A phenylalanine flanked by prolines and a cysteine marks a loop of the target, a MIP18 family-like domain-containing protein from Candidatus Bathyarchaeota. The binder is a nanobody, numbered sequentially along its chain rather than by an antibody scheme. Every structure here, and every gain, loss or tie, is computed rather than measured.

Target sequence: MPAVPSELGELEKAVREAVGKLLDPETGLTFEEMGIIKDVKVQGRSVEVVYRPTSPFCPIALRLGLDIRRAVEAIEGVESVKVVCVEHMMADAINRVVNKERKGKR

Starting nanobody: QVQLQESGGGLVQAGGSLRLSCAASGYTSGILPMGWYRQAPGKEREFVAAISTGGRTYYADSVKGRFTISRDNAKNTVYLQMNSLKPEDTAVYYCAAFDEDDLLSYYWGQGTQVTVSS

Here is the predicted structure of the unmutated complex.
């Protein structure tokens, strides 16, 4: 039975592990192996993850960000998630889309 | 649907040059950000060069100074001038484009073979 990650250090570790295990669909390597995850910041129950696609023209850059958001949102105790794409030619547009709230969320 | 057609590939000796073209056609509301990837046998597809709608260019470190990307918006065509070619540049070169209205949609060409002999 996993403990609820109520402590800041345990939540950050859970987030890093969850996003680091995600797989790039084109390479089959983990995000950790590819160096995609640049930073994780936890403040209370709010999480920010900074990621860098493998190239400035990466065609799956938005999908990578959406996968990160979904993985962090699935962690018990997380109330809000911000995902930040860096070093991509479309980063500003990606950041607007990847952080858009879903309709029907309470 | 946007369709991308590459041309200009072929066989060239090391030190030589080739110019690839990628013509975009089909339904589109404007000019697209476009670029090139390449894939050698047994290797992962890798980024080569890209150009924004405003003309800003991006290059992989391995091709900087040798390759130049440009665009002709009147022809909806992007070019990759490849100079000082090396055997390591041998690959299938793929054109790609983003749909600026839907960042989850991207388009690939069918690829053009570039072979650099030593």
């Amino acid at each position: 039975m996993p403990a609820v990650p109520s402590e800041l250090g345990e939540l950050e570790k859970a987030v890093r592990e969850a996003v680091g295990k995600l797989l790039d669909p084109e390479t089959g390597l983990t995000f950790e192996e590819m160096g995609i995850i640049k930073d994780v910041k936890v403040q209370g129950r709010s999480v920010e993850v900074v990621y860098r696609p493998t190239s400035p023209f990466c065609p799956i850059a938005l999908r990578l960000g959406l996968d990160i958001r979904r993985a962090v949102e699935a962690i018990e105790g997380v109330e809000s998630v911000k995902v930040v794409c860096v070093e991509h030619m479309m980063a500003d547009a990606i950041n607007r889309v990847v952080n858009k709230e879903r309709k029907g969320k309470r | 649907q946007v369709q991308l057609q590459e041309s200009g590939g072929g066989l060239v000796q090391a030190g030589g040059s080739l110019r690839l073209s990628c013509a975009a056609s089909g339904y589109t509301s404007g000019i697209l950000p476009m670029g090139w990837y390449r894939q050698a046998p047994g290797k992962e597809r890798e980024f080569v060069a890209a150009i924004s709608t405003g003309g800003r260019t991006y290059y992989a470190d391995s091709v900087k100074g040798r390759f130049t990307i440009s665009r002709d918006n009147a022809k909806n065509t992007v070019y990759l001038q490849m100079n000082s070619l090396k055997p390591e540049d041998t690959a299938v070169y793929y054109c790609a484009a983003f749909d600026e209205d839907d960042l989850l949609s991207y388009y690939w060409g069918q690829g053009t073979q570039v072979t650099v002999s030593s």

That phenylalanine is target Phe57. At the start, binder Tyr37, Phe47, Ala50 and Ala96 surround it, and Tyr37 hydrogen-bonds to its backbone and to target Ser55. CDR1 and CDR2 reach target Met89, while CDR3 covers target Pro59, Met90 and the helical residues Leu62, Ala93 and Ile94. All edits are to the binder, and each mutant is built on and compared with the reference, the best design so far.

## Mutant 1

How do glycine 35 to leucine and tyrosine 58 to tryptophan affect the bound state?

Result: It is predicted to be greatly destabilised. Leu35 in CDR1 and Trp58 in CDR2 both gain contact with target Phe57, but binder Tyr37 no longer packs on that ring, and Tyr37 and Phe47 lose target Ser55. The added bulk may displace these framework contacts.

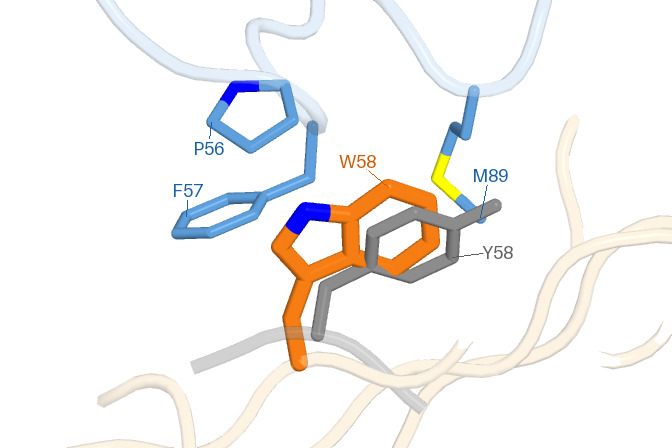
Tyrosine 58 to tryptophan beside target Pro56, Phe57 and Met89, with the old side chain gray, the new one orange and target residues blue. Each close-up shows one of several predicted models, with close polar atoms joined by dashes; the discussion ignores those that don't recur across predictions.

## Mutant 2

Evaluate glycine 35 to leucine, alanine 50 to arginine, isoleucine 51 to leucine and tyrosine 58 to phenylalanine: better, worse or equivalent?

Result: A far worse binder, as predicted. No reliable pose emerges, so there are no new contacts to read. Ala50 in CDR2 lies against target Phe57, where a long, charged arginine seems a poor fit, but any of the edits could contribute.

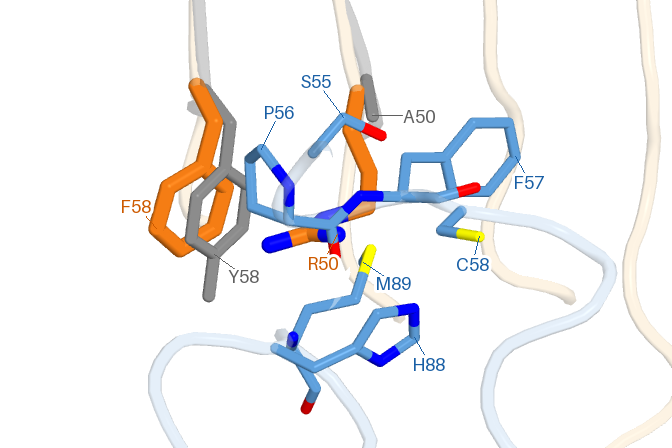
Alanine 50 to arginine and tyrosine 58 to phenylalanine, overlaid on the earlier pose near target Pro56, Phe57 and Met89.

## Mutant 3

What is the verdict on alanine 96 to leucine?

Result: Beneficial in the prediction. At the base of CDR3, alanine reaches only target Phe57, whereas leucine also reaches Pro59. Covering both nonpolar rings apparently outweighs the loss of binder Tyr37's packing on Phe57. This mutant becomes the reference.

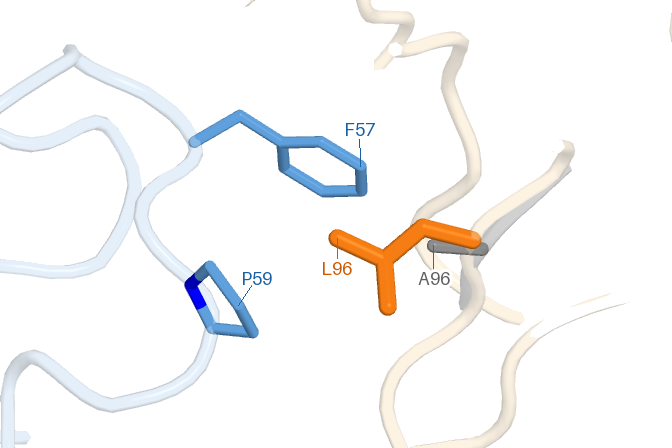
Alanine 96 to leucine beside target Phe57 and Pro59.

## Mutant 4

Is the mutant with isoleucine 51 to valine and serine 105 to threonine a downgrade?

Result: No, a predicted upgrade. Position 51 in CDR2 only grazes target Met89, and position 105 in CDR3 has no lasting contact, before or after. Elsewhere, binder Tyr37 regains target Phe57 and binder Pro33 packs on target Met90, so the benefit may be indirect. Both edits are carried forward.

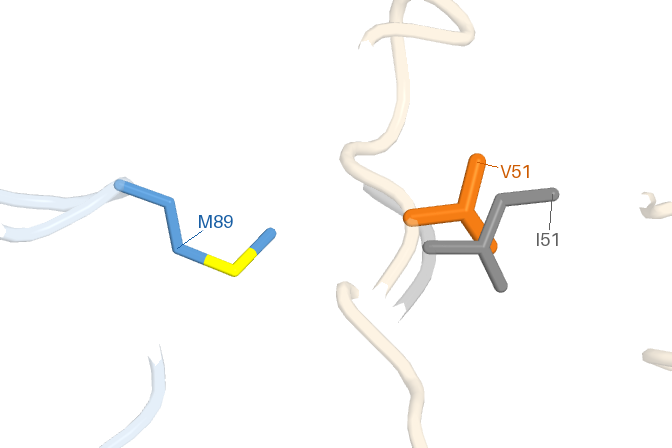
Isoleucine 51 to valine near target Met89.

## Mutant 5

Do glycine 35 to tyrosine and tyrosine 58 to aspartate give the target a stronger partner?

Result: No, a much weaker one is predicted, with no trustworthy pose. Aspartate replaces a ring that covers target Pro56 and Met89 with a short, charged group, while tyrosine adds bulk close to target Phe57. Either could be responsible.

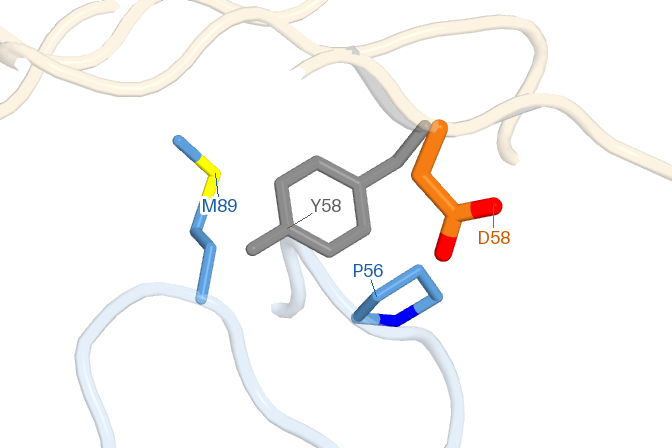
Tyrosine 58 to aspartate, overlaid on the earlier pose near target Pro56 and Met89.

## Mutant 6

What happens to the bound state with proline 33 to alanine, leucine 96 to alanine, phenylalanine 98 to aspartate and tyrosine 106 to phenylalanine?

Result: It is destabilised in the model. Ala96 gives up target Pro59, and Asp98 trades target Phe57 and Pro59 for Met90. Binder Ala33 and Phe106 now reach Phe57, and binder Arg45 forms a salt bridge with target Glu26, but binder Phe47 loses target Ser55 and Pro56. The gains apparently cannot repay the lost packing.

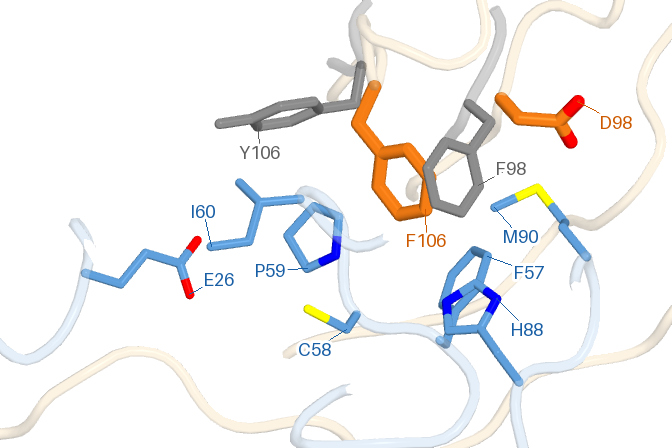
Tyrosine 106 to phenylalanine and phenylalanine 98 to aspartate near target Phe57, Pro59 and Met90.

## Mutant 7

Is the binder better, worse or equivalent with glycine 35 to leucine, serine 52 to isoleucine, leucine 96 to isoleucine and phenylalanine 98 to tryptophan?

Result: Far worse, by prediction, and it finds no dependable pose. Positions 35, 96 and 98 all border target Phe57 in the reference, so crowding is plausible, though no edit can be singled out.

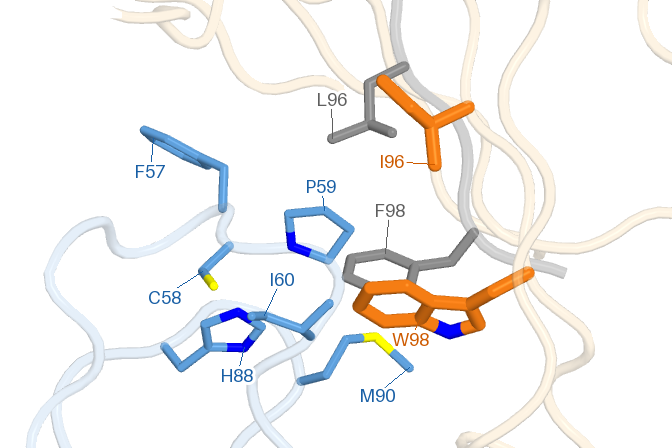
Phenylalanine 98 to tryptophan and leucine 96 to isoleucine near target Phe57, Pro59 and Met90.

## Mutant 8

What is the verdict on proline 33 to asparagine, phenylalanine 98 to isoleucine, leucine 103 to tyrosine and tyrosine 106 to alanine?

Result: Predicted to be beneficial. Asn33 in CDR1 adds target Met89 to Met90, and Ile98 adds Met90 to target Phe57 and Pro59. Tyr103 keeps target Leu62 and exchanges Ala93 and Ile94 for Val97, while Ala106 largely withdraws from the target. Binder Tyr37 gains a hydrogen bond to the Phe57 backbone, and binder Ala50 and Glu100 reach Met89 and Met90 respectively. Fuller coverage of the methionines may explain the gain, and all four edits enter the reference together.

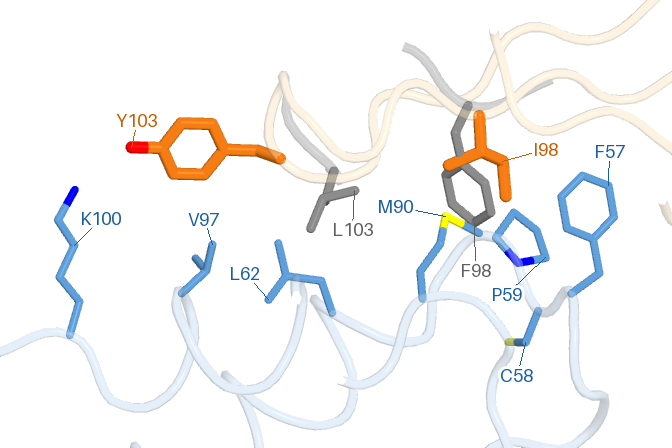
Phenylalanine 98 to isoleucine and leucine 103 to tyrosine near target Phe57, Pro59, Leu62, Met90 and Val97.

## Mutant 9

Should asparagine 33 to leucine count as a downgrade?

Result: Yes, a large predicted downgrade. Leucine still touches target Met89 and Met90, but the pose shifts. Binder Tyr37 loses its hydrogen bond to target Ser55, and binder Phe47 leaves Ser55 and Pro56. A new salt bridge from binder Glu100 to target Arg96 does not compensate. Matching greasy methionines with a greasier side chain is evidently not enough.

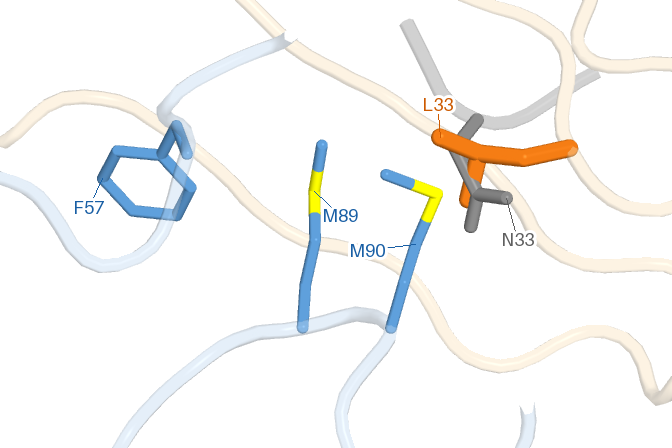
Asparagine 33 to leucine beside target Phe57, Met89 and Met90.

## Mutant 10

Does leucine 104 to methionine make a stronger partner?

Result: No, a roughly equivalent one is expected. Methionine keeps this CDR3 position's contacts with target Leu62, Met90 and Ile94 and adds Ala93. Either nonpolar side chain seems to suit the patch, and the reference keeps leucine.

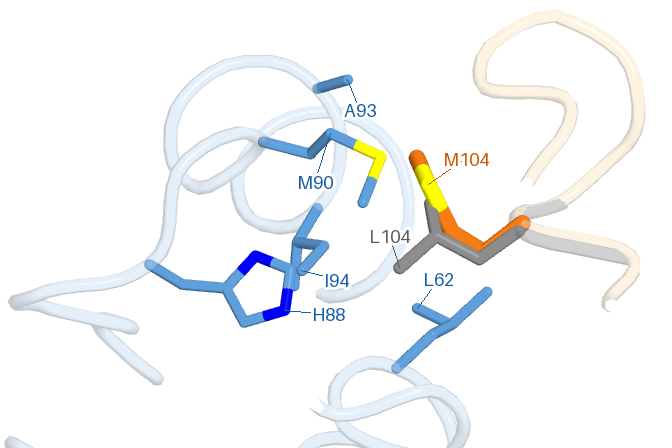
Leucine 104 to methionine among target Leu62, Met90, Ala93 and Ile94.

## Mutant 11

How does serine 52 to leucine affect the bound state?

Result: It is predicted to be destabilised. Serine in CDR2 only brushes target Met89. Leucine packs against it, but binder Asn33 loses that same methionine, so the new contact seems to come at a neighbour's expense.

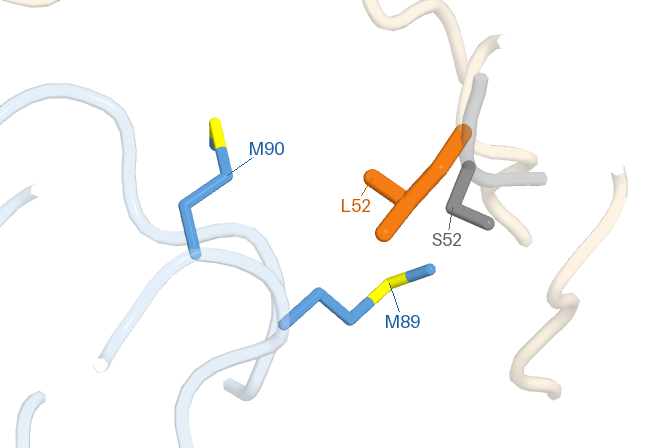
Serine 52 to leucine beside target Met89 and Met90.

## Mutant 12

Evaluate alanine 50 to leucine: better, worse or equivalent?

Result: A far worse binder in the model. Alanine touches target Phe57 and Met89, whereas leucine keeps only Met89 and the pose moves. Binder Tyr37 and Phe47 lose target Ser55, and binder Asn33 loses Met89. The space beside Phe57 probably admits only a small side chain.

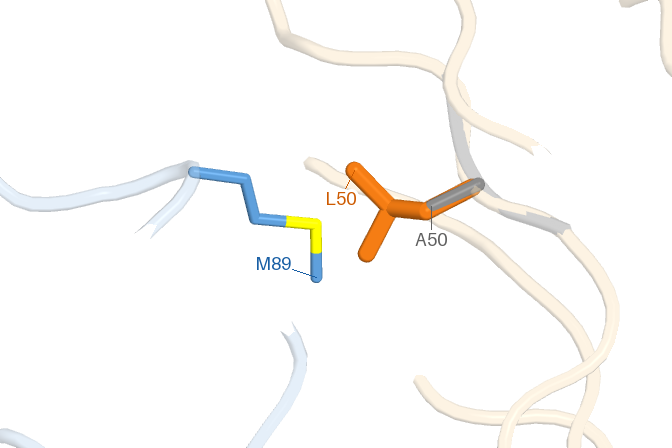
Alanine 50 to leucine near target Met89, with the old binder overlaid on the new pose.

## Mutant 13

What is the verdict on tyrosine 103 to leucine?

Result: Neutral, as computed. Leucine keeps target Leu62 and trades Val97 for Met90, Ala93 and Ile94, while binder Leu104 loses Ile94. The helical surface seems to accept either arrangement, suggesting that tyrosine is not the main source of mutant 8's gain. The reference is unchanged.

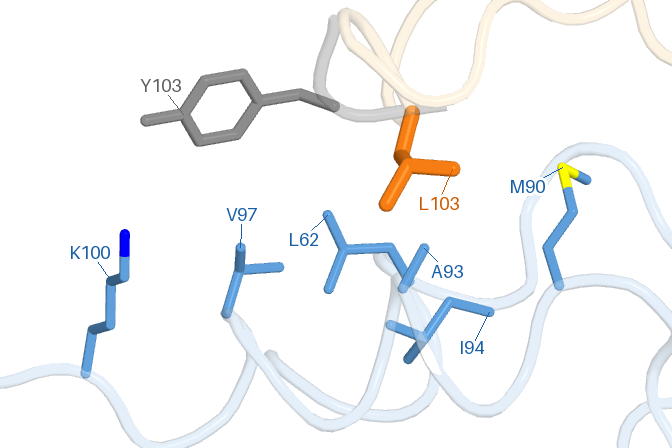
Tyrosine 103 to leucine near target Leu62, Met90, Ala93, Ile94 and Val97.

## Mutant 14

Do methionine 34 to serine and serine 52 to tryptophan amount to a downgrade?

Result: Yes, a steep one is predicted. Position 34 in CDR1 hardly meets target Phe57 either way, and Trp52 gains packing on target Met89, so the contacts do not explain the drop. Residue 34 usually faces a nanobody's core, which serine might fill poorly.

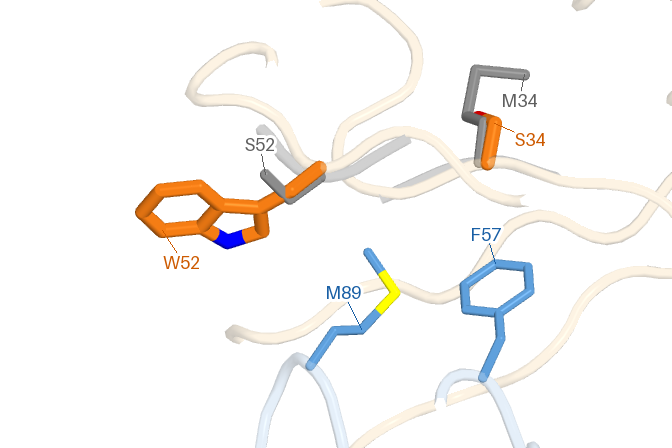
Serine 52 to tryptophan and methionine 34 to serine near target Phe57 and Met89.

## Mutant 15

Does the target get a stronger partner from asparagine 33 to tyrosine, glycine 35 to alanine, serine 52 to aspartate and leucine 104 to glutamine?

Result: No, a far weaker one is predicted, in a different pose. Tyr33 and Asp52 meet target Met90 but not Met89, and Ala35 makes no steady contact. Polar Gln104 abandons target Leu62, Met90 and Ile94 and merely skims Arg63, Leu66 and Arg70. Losing that nonpolar contact may be part of the cause.

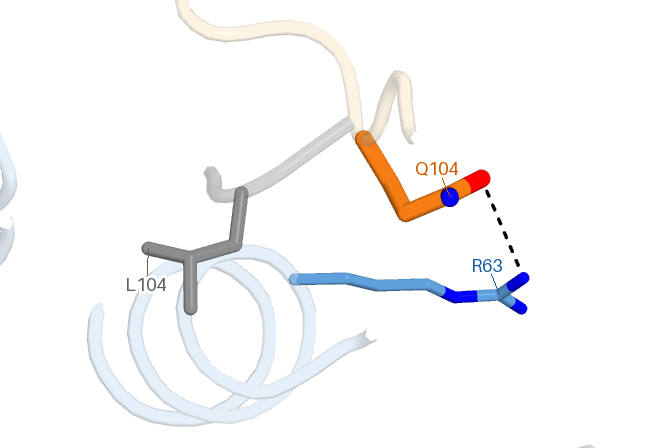
Leucine 104 to glutamine near target Arg63, with the old binder overlaid on the new pose.

## Mutant 16

What do serine 52 to lysine and leucine 96 to asparagine do to the bound state?

Result: They strongly destabilise it in the prediction. Lys52 packs on target Met89 and hydrogen-bonds to its backbone, but Asn96 loses target Pro59 and sets a polar amide against Phe57. That fits a preference for leucine at 96, although lysine may share the blame.

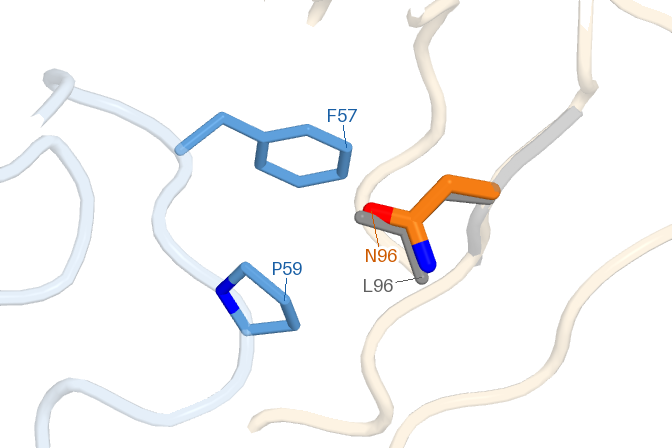
Leucine 96 to asparagine beside target Phe57 and Pro59.

## Mutant 17

Is the binder better, worse or equivalent with asparagine 33 to glutamine, valine 51 to leucine, tyrosine 58 to phenylalanine and tyrosine 103 to arginine?

Result: Predicted to be about equivalent. Gln33 keeps both target methionines and adds Phe57, while Leu51 stays marginal. Phe58 still covers target Pro56 and Met89, suggesting that the hydroxyl is dispensable. Arg103 loses most contact with the helices, while binder Asp102 gains a salt bridge to target Lys100. Gains and losses may cancel, and none of the edits is kept.

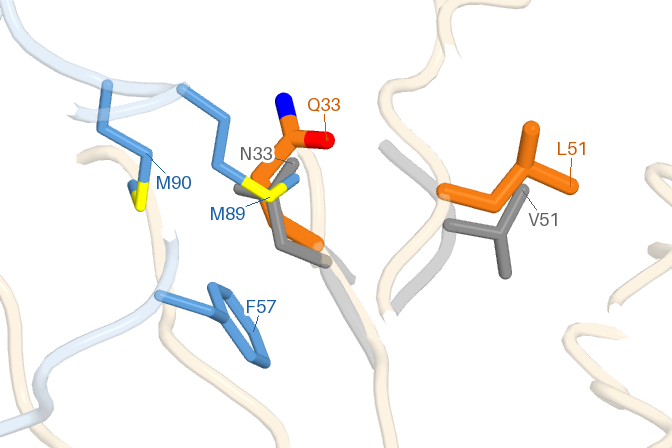
Asparagine 33 to glutamine and valine 51 to leucine near target Phe57, Met89 and Met90.

## Mutant 18

What is the verdict on alanine 106 to serine?

Result: Neutral in the prediction. Both small side chains make only glancing contact with target Pro59. Binder Trp108 loses its packing on that proline without evident cost, and the reference keeps alanine.

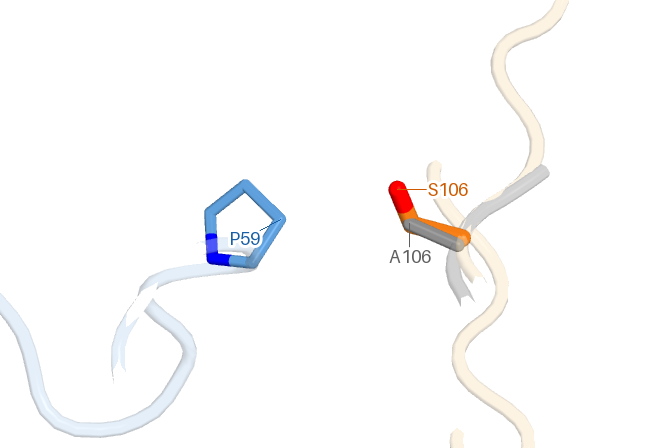
Alanine 106 to serine near target Pro59.

## What the target wants

The best design is mutant 8, which also carries the edits of mutants 3 and 4. It has a confidently modelled interface and is predicted to bind far better than the start.

Final nanobody: QVQLQESGGGLVQAGGSLRLSCAASGYTSGILNMGWYRQAPGKEREFVAAVSTGGRTYYADSVKGRFTISRDNAKNTVYLQMNSLKPEDTAVYYCLAIDEDDYLTAYWGQGTQVTVSS

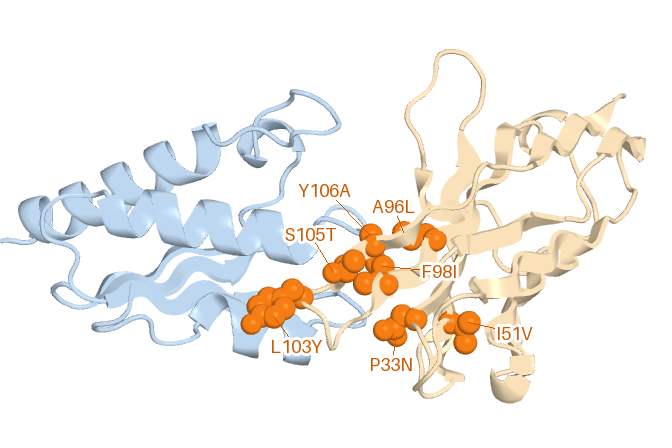
The final complex, with the target pale blue, the binder pale orange and side chains that differ from the start as orange spheres.

The predictions favor a snug, mostly nonpolar enclosure around target Phe57 and Pro59. On the binder, that means leucine at 96, a hydrophobic residue such as isoleucine at 98, and a small alanine at 50. Framework Tyr37 and Phe47 hold the target loop from Ser55 to Phe57, and several poorer mutants lose part of that grip.

Over target Met89 and Met90, the predictions favor asparagine at binder position 33, with glutamine tolerated in combination, and an aromatic ring at 58. Against target Leu62 and Ile94, leucine or methionine suits binder position 104. Positions 103 and 106 are more forgiving.

They disfavor leucine at binder positions 33, 50 and 52, each tested alone. Every mutant that replaces Gly35 or Ser52, or puts a polar residue at 96, 98 or 104, also fares worse, though mostly alongside other edits. Extra contacts and salt bridges seem a poor trade whenever they disturb the fit around target Phe57.